# Mutating a minibinder against a bacterial methylated-DNA–protein-cysteine methyltransferase

The starting design is a 66-residue minibinder that rests its three strands and neighbouring loops against a bacterial methylated-DNA–protein-cysteine methyltransferase, a DNA repair protein. Every structure and binding outcome here is computed, not measured.

Target sequence: MVEVLALLVDRLQTPIGELLIVADRDGKLRTIDWTDHEARMRQLLDRYYGKGAYTLQSARDPGGLTSAMRAYFKGDIGAIDRLPIDESAGTAFQRSVWRALRRIPKGKTISYAELAKRIGKPKAVRAAGLANGQNPISIVVPCHRVIGSNGTLTGYGGGLPRKKWLLEHEGALAAKLF

Starting design: MKEISAEEFKKIINDLKEGKFDPKDLLYVPEMDAFEYKKGDEEYFVLASELSEEDRKYLEEALKKL

Modelled complex:
């Protein structure tokens, strides 16, 4: 017997594109992704929750989550720090990585090697990097705050321009004035 | 999750070409420039830089069809 997970979806216009914000009926975040990456979002939803085992229904500001994300983009960087997220997705290893991501403060970055160290698996740098990239909840689980040890931004599921923008917005990179 | 060689990942690519699994079992991970294959308990990845241009292009095209 398959229990269908009823999910709520809202949209938010931001300076760097439109977000999809997906919450469960308890008001916990399940996914945040960009509308121009919706196919990837659905692939991850299917992977984490099961194809045919969830539904998506439009809703306005589920759990106040859209309002909090709007505040983040308007400059209240801390508005996302305590948003409720569902932690049932993924493997135990993936979840350990995503929990460690949430402990990276706004305005800071860490390397992939440091991420692996923080989860107690310092030899698993590439695996930690993969789990970082498989994060279903963009921004709130701040995978964009992990960069190369030499300071390079590396890749980002939403694209490098968005990663750079988020880091500058959070004060982790100095924005060029001229 | 286990890194495998381009030669080992070629078997997965050939299986895809033969229709033995759905492209939804693949994921491109830009953060590591890597392709992941996941089916059941099997989880493998290969760095895209280790693949031939032909194999990389094939995987990219297969993922665009999702």
């Amino acid at each position: 017997m398959v229990e269908v997970l009823a999910l709520l979806v809202d949209r938010l216009q931001t300076p760097i594109g439109e977000l999809l914000i997906v919450a469960d009926r308890d008001g916990k975040l399940r996914t945040i992704d960009w509308t121009d990456h919706e196919a990837r979002m659905r692939q991850l939803l299917d992977r984490y929750y099961g194809k045919g085992a969830y539904t998506l229904q439009s809703a306005r500001d589920p759990g106040g989550l859209t309002s909090a994300m709007r505040a983040y983009f308007k400059g209240d960087i801390g508005a996302i720090d305590r948003l409720p997220i569902d932690e049932s997705a993924g493997t135990a290893f993936q979840r350990s990585v995503w929990r460690a991501l949430r402990r990276i403060p706004k305005g800071k970055t860490i390397s992939y090697a440091e991420l692996a160290k923080r989860i107690g698996k310092p030899k698993a740098v590439r695996a930690a990097g993969l789990a970082n990239g498989q994060n279903p909840i963009s921004i709130v689980v701040p995978c964009h705050r992990v960069i190369g040890s030499n300071g390079t931004l590396t890749g980002y599921g939403g694209g490098l321009p968005r990663k750079k923008w988020l880091l500058e917005h959070e004060g982790a990179l100095a924005a060029k004035l001229f | 999750m286990k890194e495998i060689s381009a030669e080992e990942f070629k078997k997965i690519i050939n299986d895809l070409k033969e229709g033995k699994f759905d492209p939804k079992d693949l994921l491109y991970v830009p953060e590591m420039d890597a392709f992941e294959y996941k089916k059941g308990d099997e989880e493998y990845f290969v760095l895209a830089s280790e693949l031939s241009e032909e194999d990389r292009k094939y995987l990219e095209e297969a993922l665009k069809k999702l």

The binder's first strand runs past the target helix bearing Gln43, Leu44 and Arg47. The loop that follows, binder residues 30 to 32, reaches the target's Arg126 to Gly133 stretch and its Gly155 to Gly157 loop. Binder Met1, Val29, Met32 and Phe45 gather around target Leu130, while binder Glu3 and Glu36 form salt bridges with target Arg126 and Arg47, respectively.

All mutations are in the binder. Each mutant is made from, and compared with, the baseline: the best design so far.

## 1. Positions 3 and 36

After mutating glutamate 3 to lysine and glutamate 36 to leucine, predicted binding deteriorates sharply. The model cannot place this mutant with confidence, so its contacts are unknown. Lysine puts a positive charge in the loop that paired with target Arg126. Leucine, on the second strand, can make neither the salt bridge to target Arg47 nor the hydrogen bond to target Gln134. Either mismatch could be responsible, and the baseline stays.

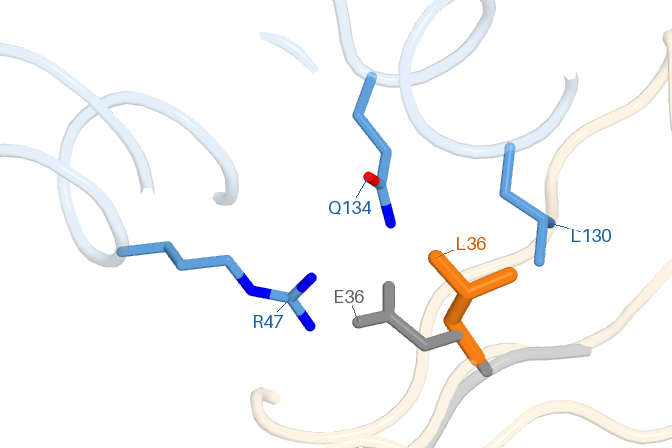
Glutamate 36 to leucine, overlaid on the baseline pose near target Arg47, Leu130 and Gln134, with the old side chain gray, the new one orange and target residues blue. Dashes in these pictures mark polar contacts in a single prediction; some don't hold up in repeat predictions, and the text doesn't count them.

## 2. Positions 24 and 31

When lysine 24 to proline and glutamate 31 to methionine are modeled, the complex is greatly destabilized, with no reliable pose. Lys24 hydrogen-bonds to target Gln43 through its backbone, which proline may constrain unfavorably. Glu31 lies against target Gly133, Gly155 and Tyr156 and hydrogen-bonds to the Gly157 backbone. Methionine has similar reach but is a poor hydrogen-bond partner. Neither mutation is kept.

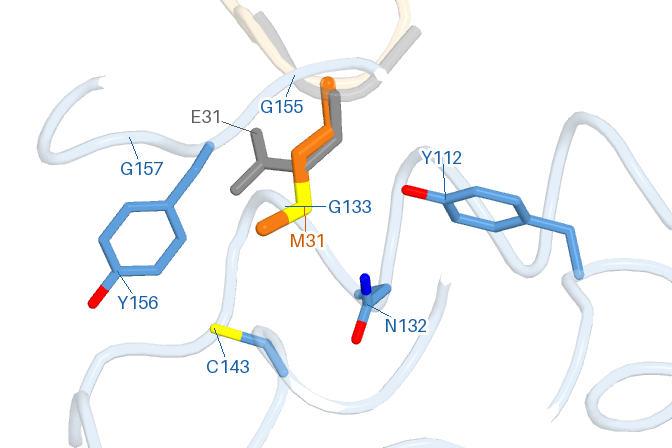
Glutamate 31 to methionine, with target Tyr112, Gly133 and Gly155 to Gly157.

## 3. Positions 27 and 32

According to the prediction, leucine 27 to valine with methionine 32 to histidine makes the binder much worse at holding the target. No dependable pose emerges. In the baseline, Leu27 leans on target Leu44 and Arg47, and Met32 lies along target Arg126, Gly129 and Leu130. Valine may be too short, and a rigid, polar histidine may fit less well than flexible methionine. The baseline stands.

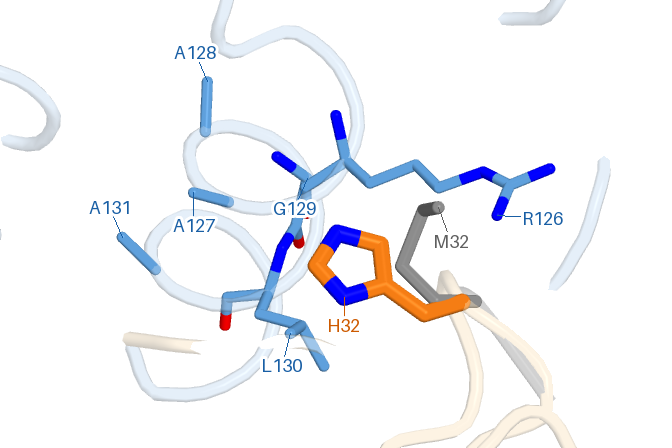
Methionine 32 to histidine, overlaid on the baseline pose beside target Arg126 to Ala131.

## 4. Positions 26, 30 and 66

Checked in silico, leucine 26 to methionine, proline 30 to leucine and leucine 66 to tyrosine look like a major downgrade. The mutant's placement is uncertain. Pro30 sits against target Tyr156 and Gly157, and losing its ring could loosen the loop. Leu26 bonds to target Gln43 through its backbone and the terminal Leu66 only grazes that residue, so their contacts explain little. All three mutations are dropped.

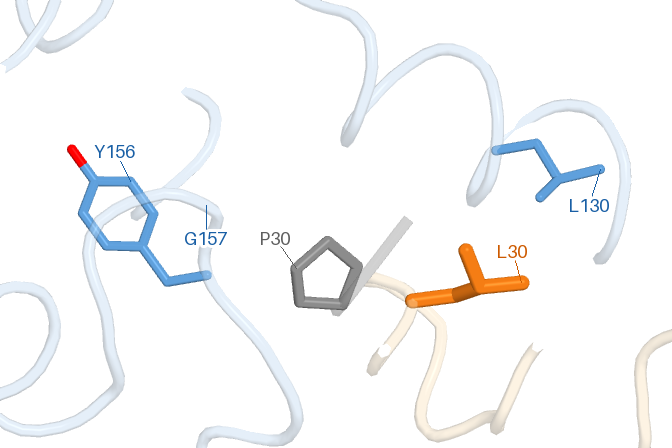
Proline 30 to leucine, with target Leu130, Tyr156 and Gly157.

## 5. Positions 27 and 43

Leucine 27 to arginine with glutamate 43 to leucine is predicted to bind far more loosely than the baseline. The model settles on no pose. Arginine would bring a positive charge to where binder Leu27 meets target Arg47, suggesting repulsion. Binder Glu43, on the third strand, only brushes target Thr91, but its replacement may contribute too. The baseline is unchanged.

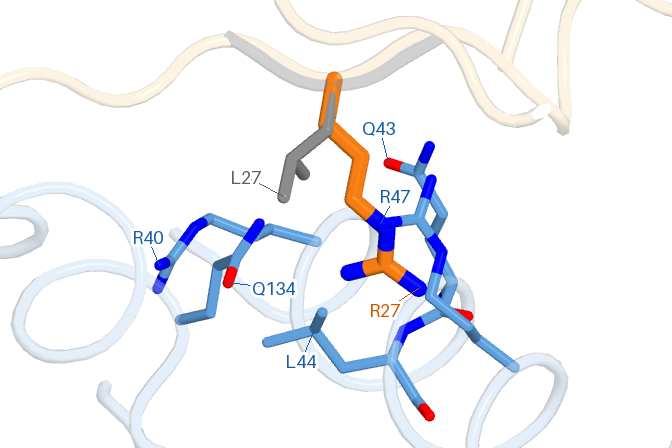
Leucine 27 to arginine, overlaid on the baseline pose near target Arg40, Gln43, Leu44, Arg47 and Gln134.

## 6. Positions 28 and 31

In the model, tyrosine 28 to glutamine with glutamate 31 to tyrosine appears to impair binding severely. No trustworthy pose remains. Tyr28 has only marginal contact with target Arg40, whereas Glu31 fits against the target's glycine-rich loop. As with methionine, losing the carboxylate may cost the bond to target Gly157, and tyrosine adds bulk as well. The pair is discarded.

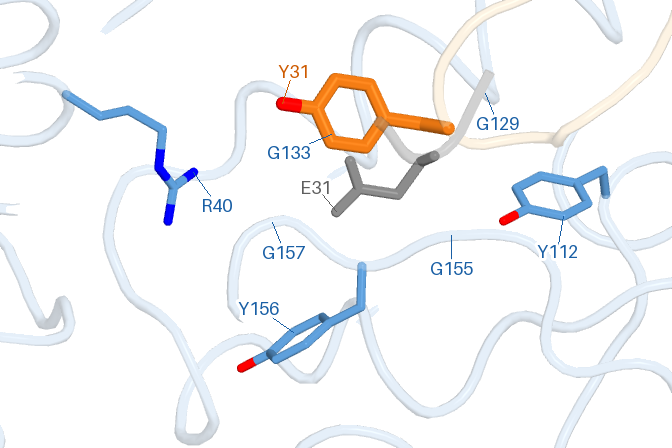
Glutamate 31 to tyrosine, with target Tyr112, Gly133 and Gly155 to Gly157.

## 7. Positions 29, 30 and 32

After valine 29 to isoleucine, proline 30 to asparagine and methionine 32 to tyrosine, predicted binding deteriorates greatly. The binder's position is unresolved. Val29 touches target Leu130 and Gly133, Pro30 touches target Tyr156, and Met32 touches target Gly129. Surfaces lined with glycine allow a close approach, so larger side chains may crowd them while the loop also loses its proline. None is carried forward.

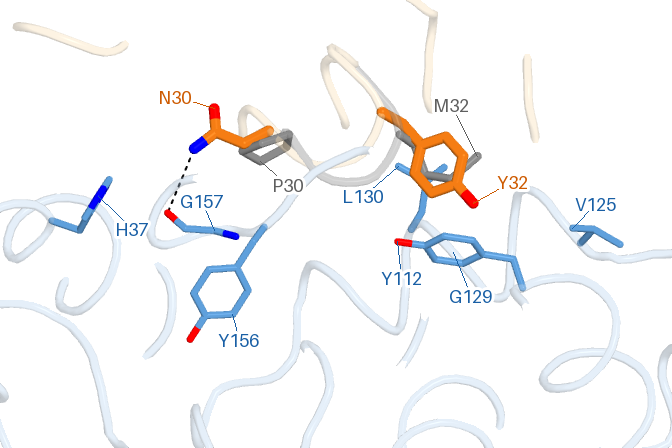
Methionine 32 to tyrosine and proline 30 to asparagine, with target Tyr112, Gly129, Leu130, Tyr156 and Gly157.

## 8. Positions 25 and 45

When aspartate 25 to glutamate and phenylalanine 45 to leucine are modeled, the complex is strongly destabilized and has no credible pose. From the third strand, Phe45 covers target Arg126 and Leu130, and leucine offers a smaller surface without the flat ring. That seems a likelier cause than lengthening loop residue Asp25, which scarcely reaches target Arg47, but the two are not separated. The baseline holds.

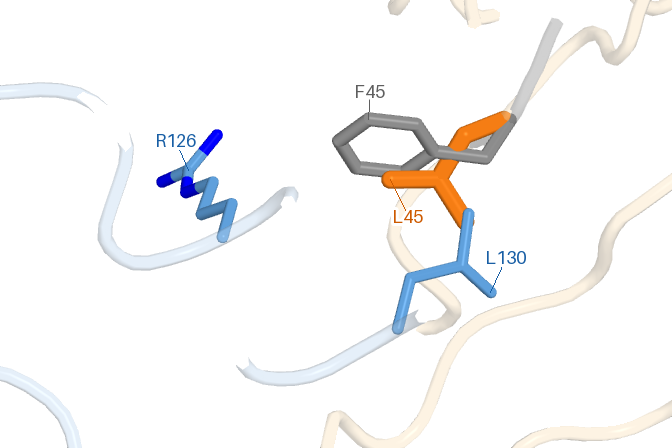
Phenylalanine 45 to leucine, with target Arg126 and Leu130.

## 9. Positions 27 and 32

According to the prediction, leucine 27 to glutamine with methionine 32 to glutamate makes the binder far worse at holding the target. It finds no convincing placement. Both mutations put polar groups where greasy side chains met the target, at its Leu44 and Leu130 respectively. Burying such groups is costly, and nearby target Arg126 apparently does not make up for it. Both are set aside.

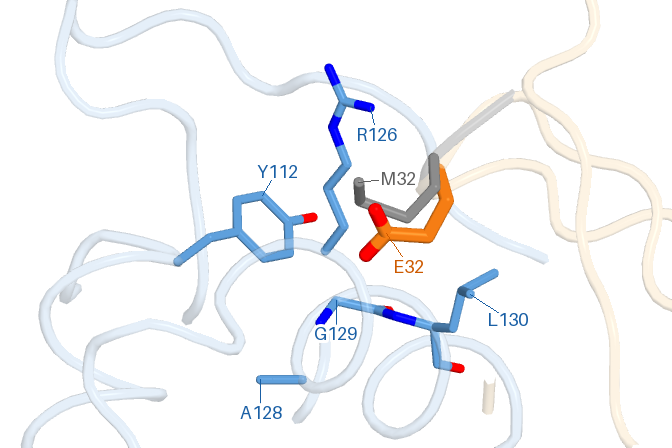
Methionine 32 to glutamate, overlaid on the baseline pose near target Tyr112, Arg126, Gly129 and Leu130.

## 10. Positions 34 and 36

Checked in silico, alanine 34 to methionine with glutamate 36 to asparagine looks like an upgrade. On the second strand, Ala34 hardly reached target Leu130, while Met34 lies against both it and target Arg126. Asn36 gives up the salt bridge and the bond to target Gln134, but hydrogen-bonds to target Arg47 and touches Leu130.

Elsewhere, binder Glu31 gains a backbone hydrogen bond to target Thr154, binder Glu43 bonds to target Gln134, and binder Leu47 meets target Arg126. Binder Pro30 loses target Gly157, and binder Met32 loses target Leu130. Fuller packing with polar bonding preserved may explain the gain, though neither mutation is tested alone. This mutant becomes the baseline.

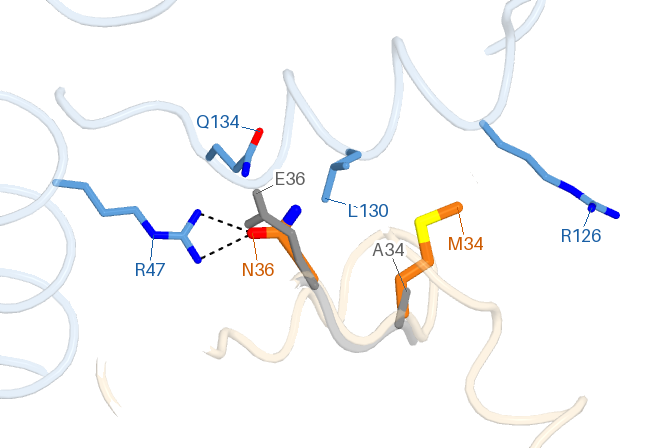
Glutamate 36 to asparagine and alanine 34 to methionine, with target Arg47, Arg126, Leu130 and Gln134.

## 11. Positions 25 and 65

Aspartate 25 to asparagine with lysine 65 to serine is predicted to bind more tightly than the baseline. Residue 25 has a backbone hydrogen bond to target Arg47 both before and after, and residue 65, in the second helix, makes no lasting target contact. The mutated sites therefore do not explain the gain. It may come indirectly, since binder Met1 now rests on target Gln94 and Ala131, and binder Glu43 forms a salt bridge with target Arg47. Both mutations join the baseline.

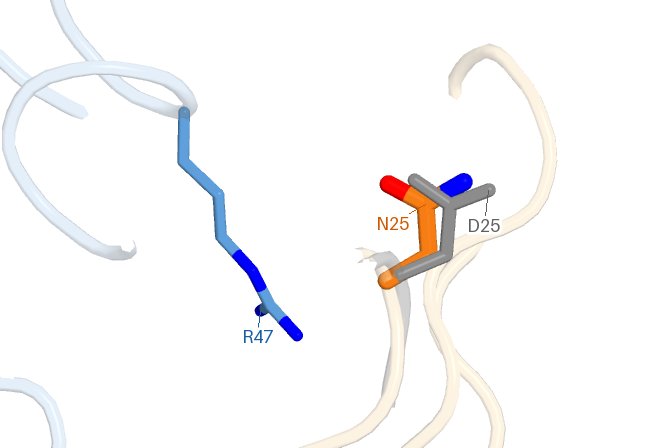
Aspartate 25 to asparagine, with target Arg47.

## 12. Positions 26, 32 and 45

In the model, leucine 26 to threonine, methionine 32 to leucine and phenylalanine 45 to tryptophan appear to impair binding heavily. No pose is well supported. Met32 now lies among target Tyr112, Arg126 and Gly129, where branched leucine may fit poorly despite being hydrophobic. Tryptophan may overfill the space Phe45 occupies against target Arg126, Ala127 and Leu130. Threonine could in principle keep the backbone bond to target Gln43. The baseline stays.

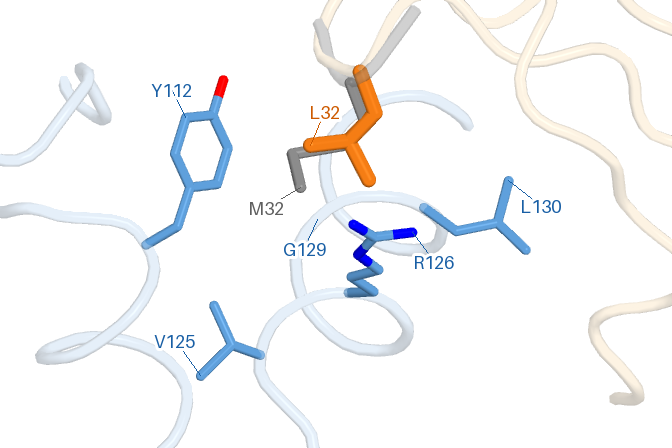
Methionine 32 to leucine, with target Tyr112, Val125, Arg126, Gly129 and Leu130.

## 13. Positions 15, 24 and 43

After aspartate 15 to alanine, lysine 24 to serine and glutamate 43 to aspartate, predicted binding improves. Ser24 keeps the backbone bond to target Gln43 and removes a positive charge near target Lys51, plausibly easing repulsion. The shorter binder Asp43 retains the salt bridge to target Arg47 and the hydrogen bond to target Gln134. Position 15, in the first helix, has no persistent target contact either way. The individual contributions are unknown, and all three enter the baseline.

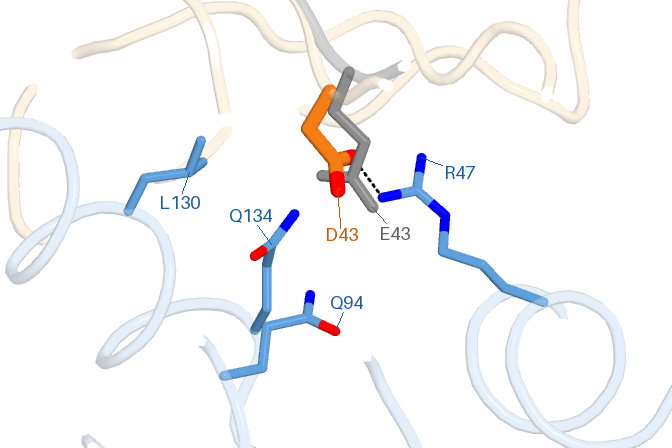
Glutamate 43 to aspartate, with target Arg47, Gln94, Leu130 and Gln134.

## 14. Positions 31 and 36

When glutamate 31 to alanine and asparagine 36 to alanine are modeled, the complex is greatly destabilized. Ala31 still touches target Tyr112 and Gly155, but loses Gly133, Tyr156 and the hydrogen bonds to Thr154 and Gly157. Ala36 keeps target Leu130 but loses the bonds Asn36 was making to target Arg47 and Gln134. Binder Pro30 also leaves target Tyr156, while binder Leu27 picks up target Gln134. The remaining packing seems unable to replace the polar bonds, and neither alanine is kept.

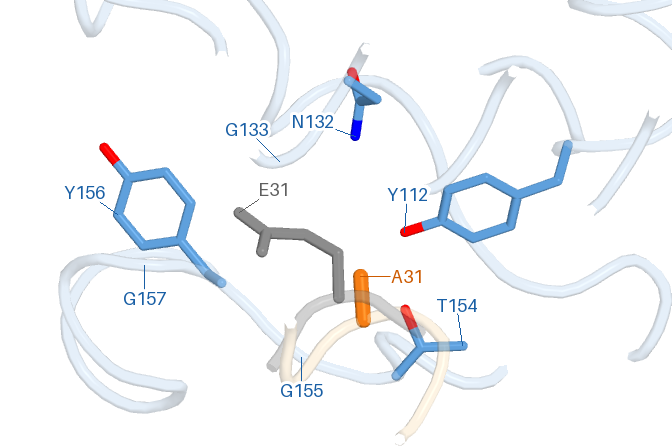
Glutamate 31 to alanine, with target Tyr112, Asn132, Gly133 and Thr154 to Gly157.

## 15. Positions 26 and 43

According to the prediction, leucine 26 to glutamate with aspartate 43 to glutamate makes the binder much worse at holding the target. Its pose is undetermined. Binder Glu43 reached target Arg47 and Gln134 in an earlier baseline, so suspicion falls more on position 26. That residue bonds to target Gln43 through its backbone, so contacts offer little explanation, though leucine may help support the strand. The baseline is retained.

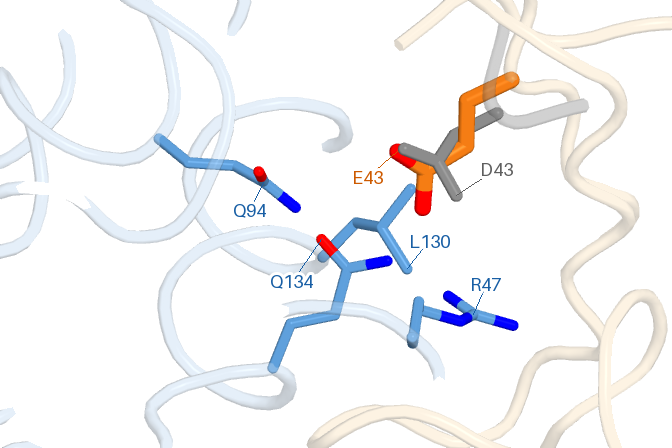
Aspartate 43 to glutamate, overlaid on the baseline pose near target Arg47, Gln94, Leu130 and Gln134.

## 16. Positions 31 and 47

Checked in silico, glutamate 31 to aspartate with leucine 47 to tyrosine looks like a large downgrade. Asp31 keeps the backbone bond to target Thr154 and hydrogen-bonds to target Tyr112 and Asn132, but no longer reaches Gly133 or Gly155 to Gly157. On the third strand, binder Tyr47 adds a hydrogen bond to its packing with target Arg126, which binder Glu3 now also lies against. New bonds may not compensate for lost reach at position 31, although the tyrosine could carry its own cost. Neither is adopted.

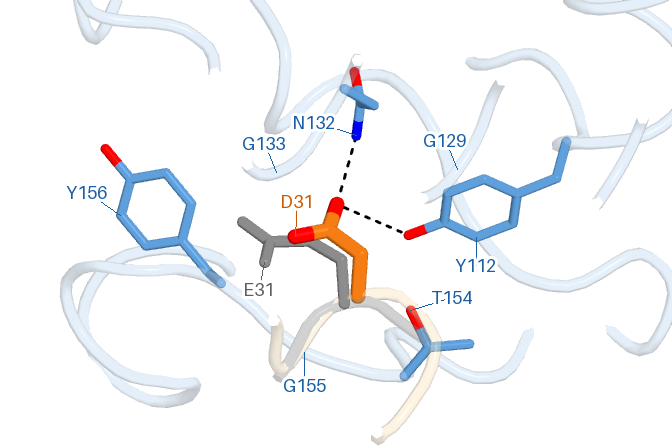
Glutamate 31 to aspartate, with target Tyr112, Asn132, Gly133, Thr154, Gly155 and Tyr156.

## The resulting design

Mutant 13 is the best overall, with a confidently modeled interface and far better predicted binding than the start. It carries Ala15, Ser24, Asn25, Met34, Asn36, Asp43 and Ser65.

Final sequence: MKEISAEEFKKIINALKEGKFDPSNLLYVPEMDMFNYKKGDEDYFVLASELSEEDRKYLEEALKSL

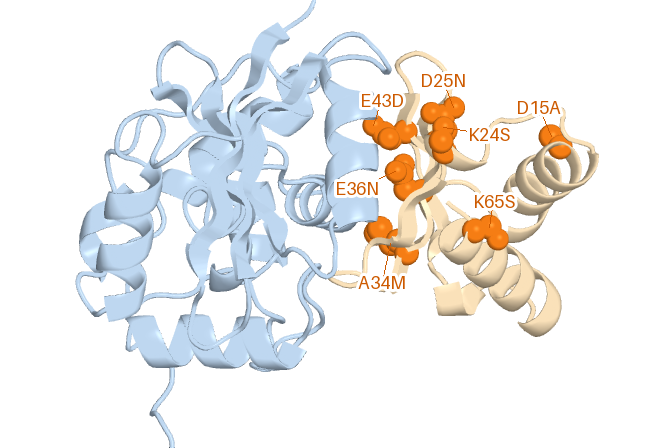
The whole final complex, with the target pale blue, the binder pale orange and side chains that differ from the start as orange spheres.

## What this target wants from a binder

Mutations always came in groups, so preferences at single positions are inferences. The predictions favor hydrophobic cover over the target's Arg126 to Leu130 stretch, supplied by binder Met1, Val29, Met32, Met34, Phe45 and Leu47, with binder Glu3 pairing with Arg126. At the target's glycine-rich loop, they favor binder Pro30 followed by Glu31, whose length and carboxylate reach the target Gly157 backbone.

Around target Arg47 and Gln134, they favor a polar partner at binder position 36 and an acid at 43, with binder Leu27 packed alongside. Binder residues 24 to 26 and 28 supply backbone hydrogen bonds to target Arg40, Gln43 and Arg47.

The predictions disfavor new positive charges facing the target's arginines, nonpolar side chains at binder position 36, proline at 24, and resizing Phe45. Every mutant replacing binder Leu26, Leu27, Pro30, Glu31 or Met32 is predicted to bind far worse, even when the substitution is conservative.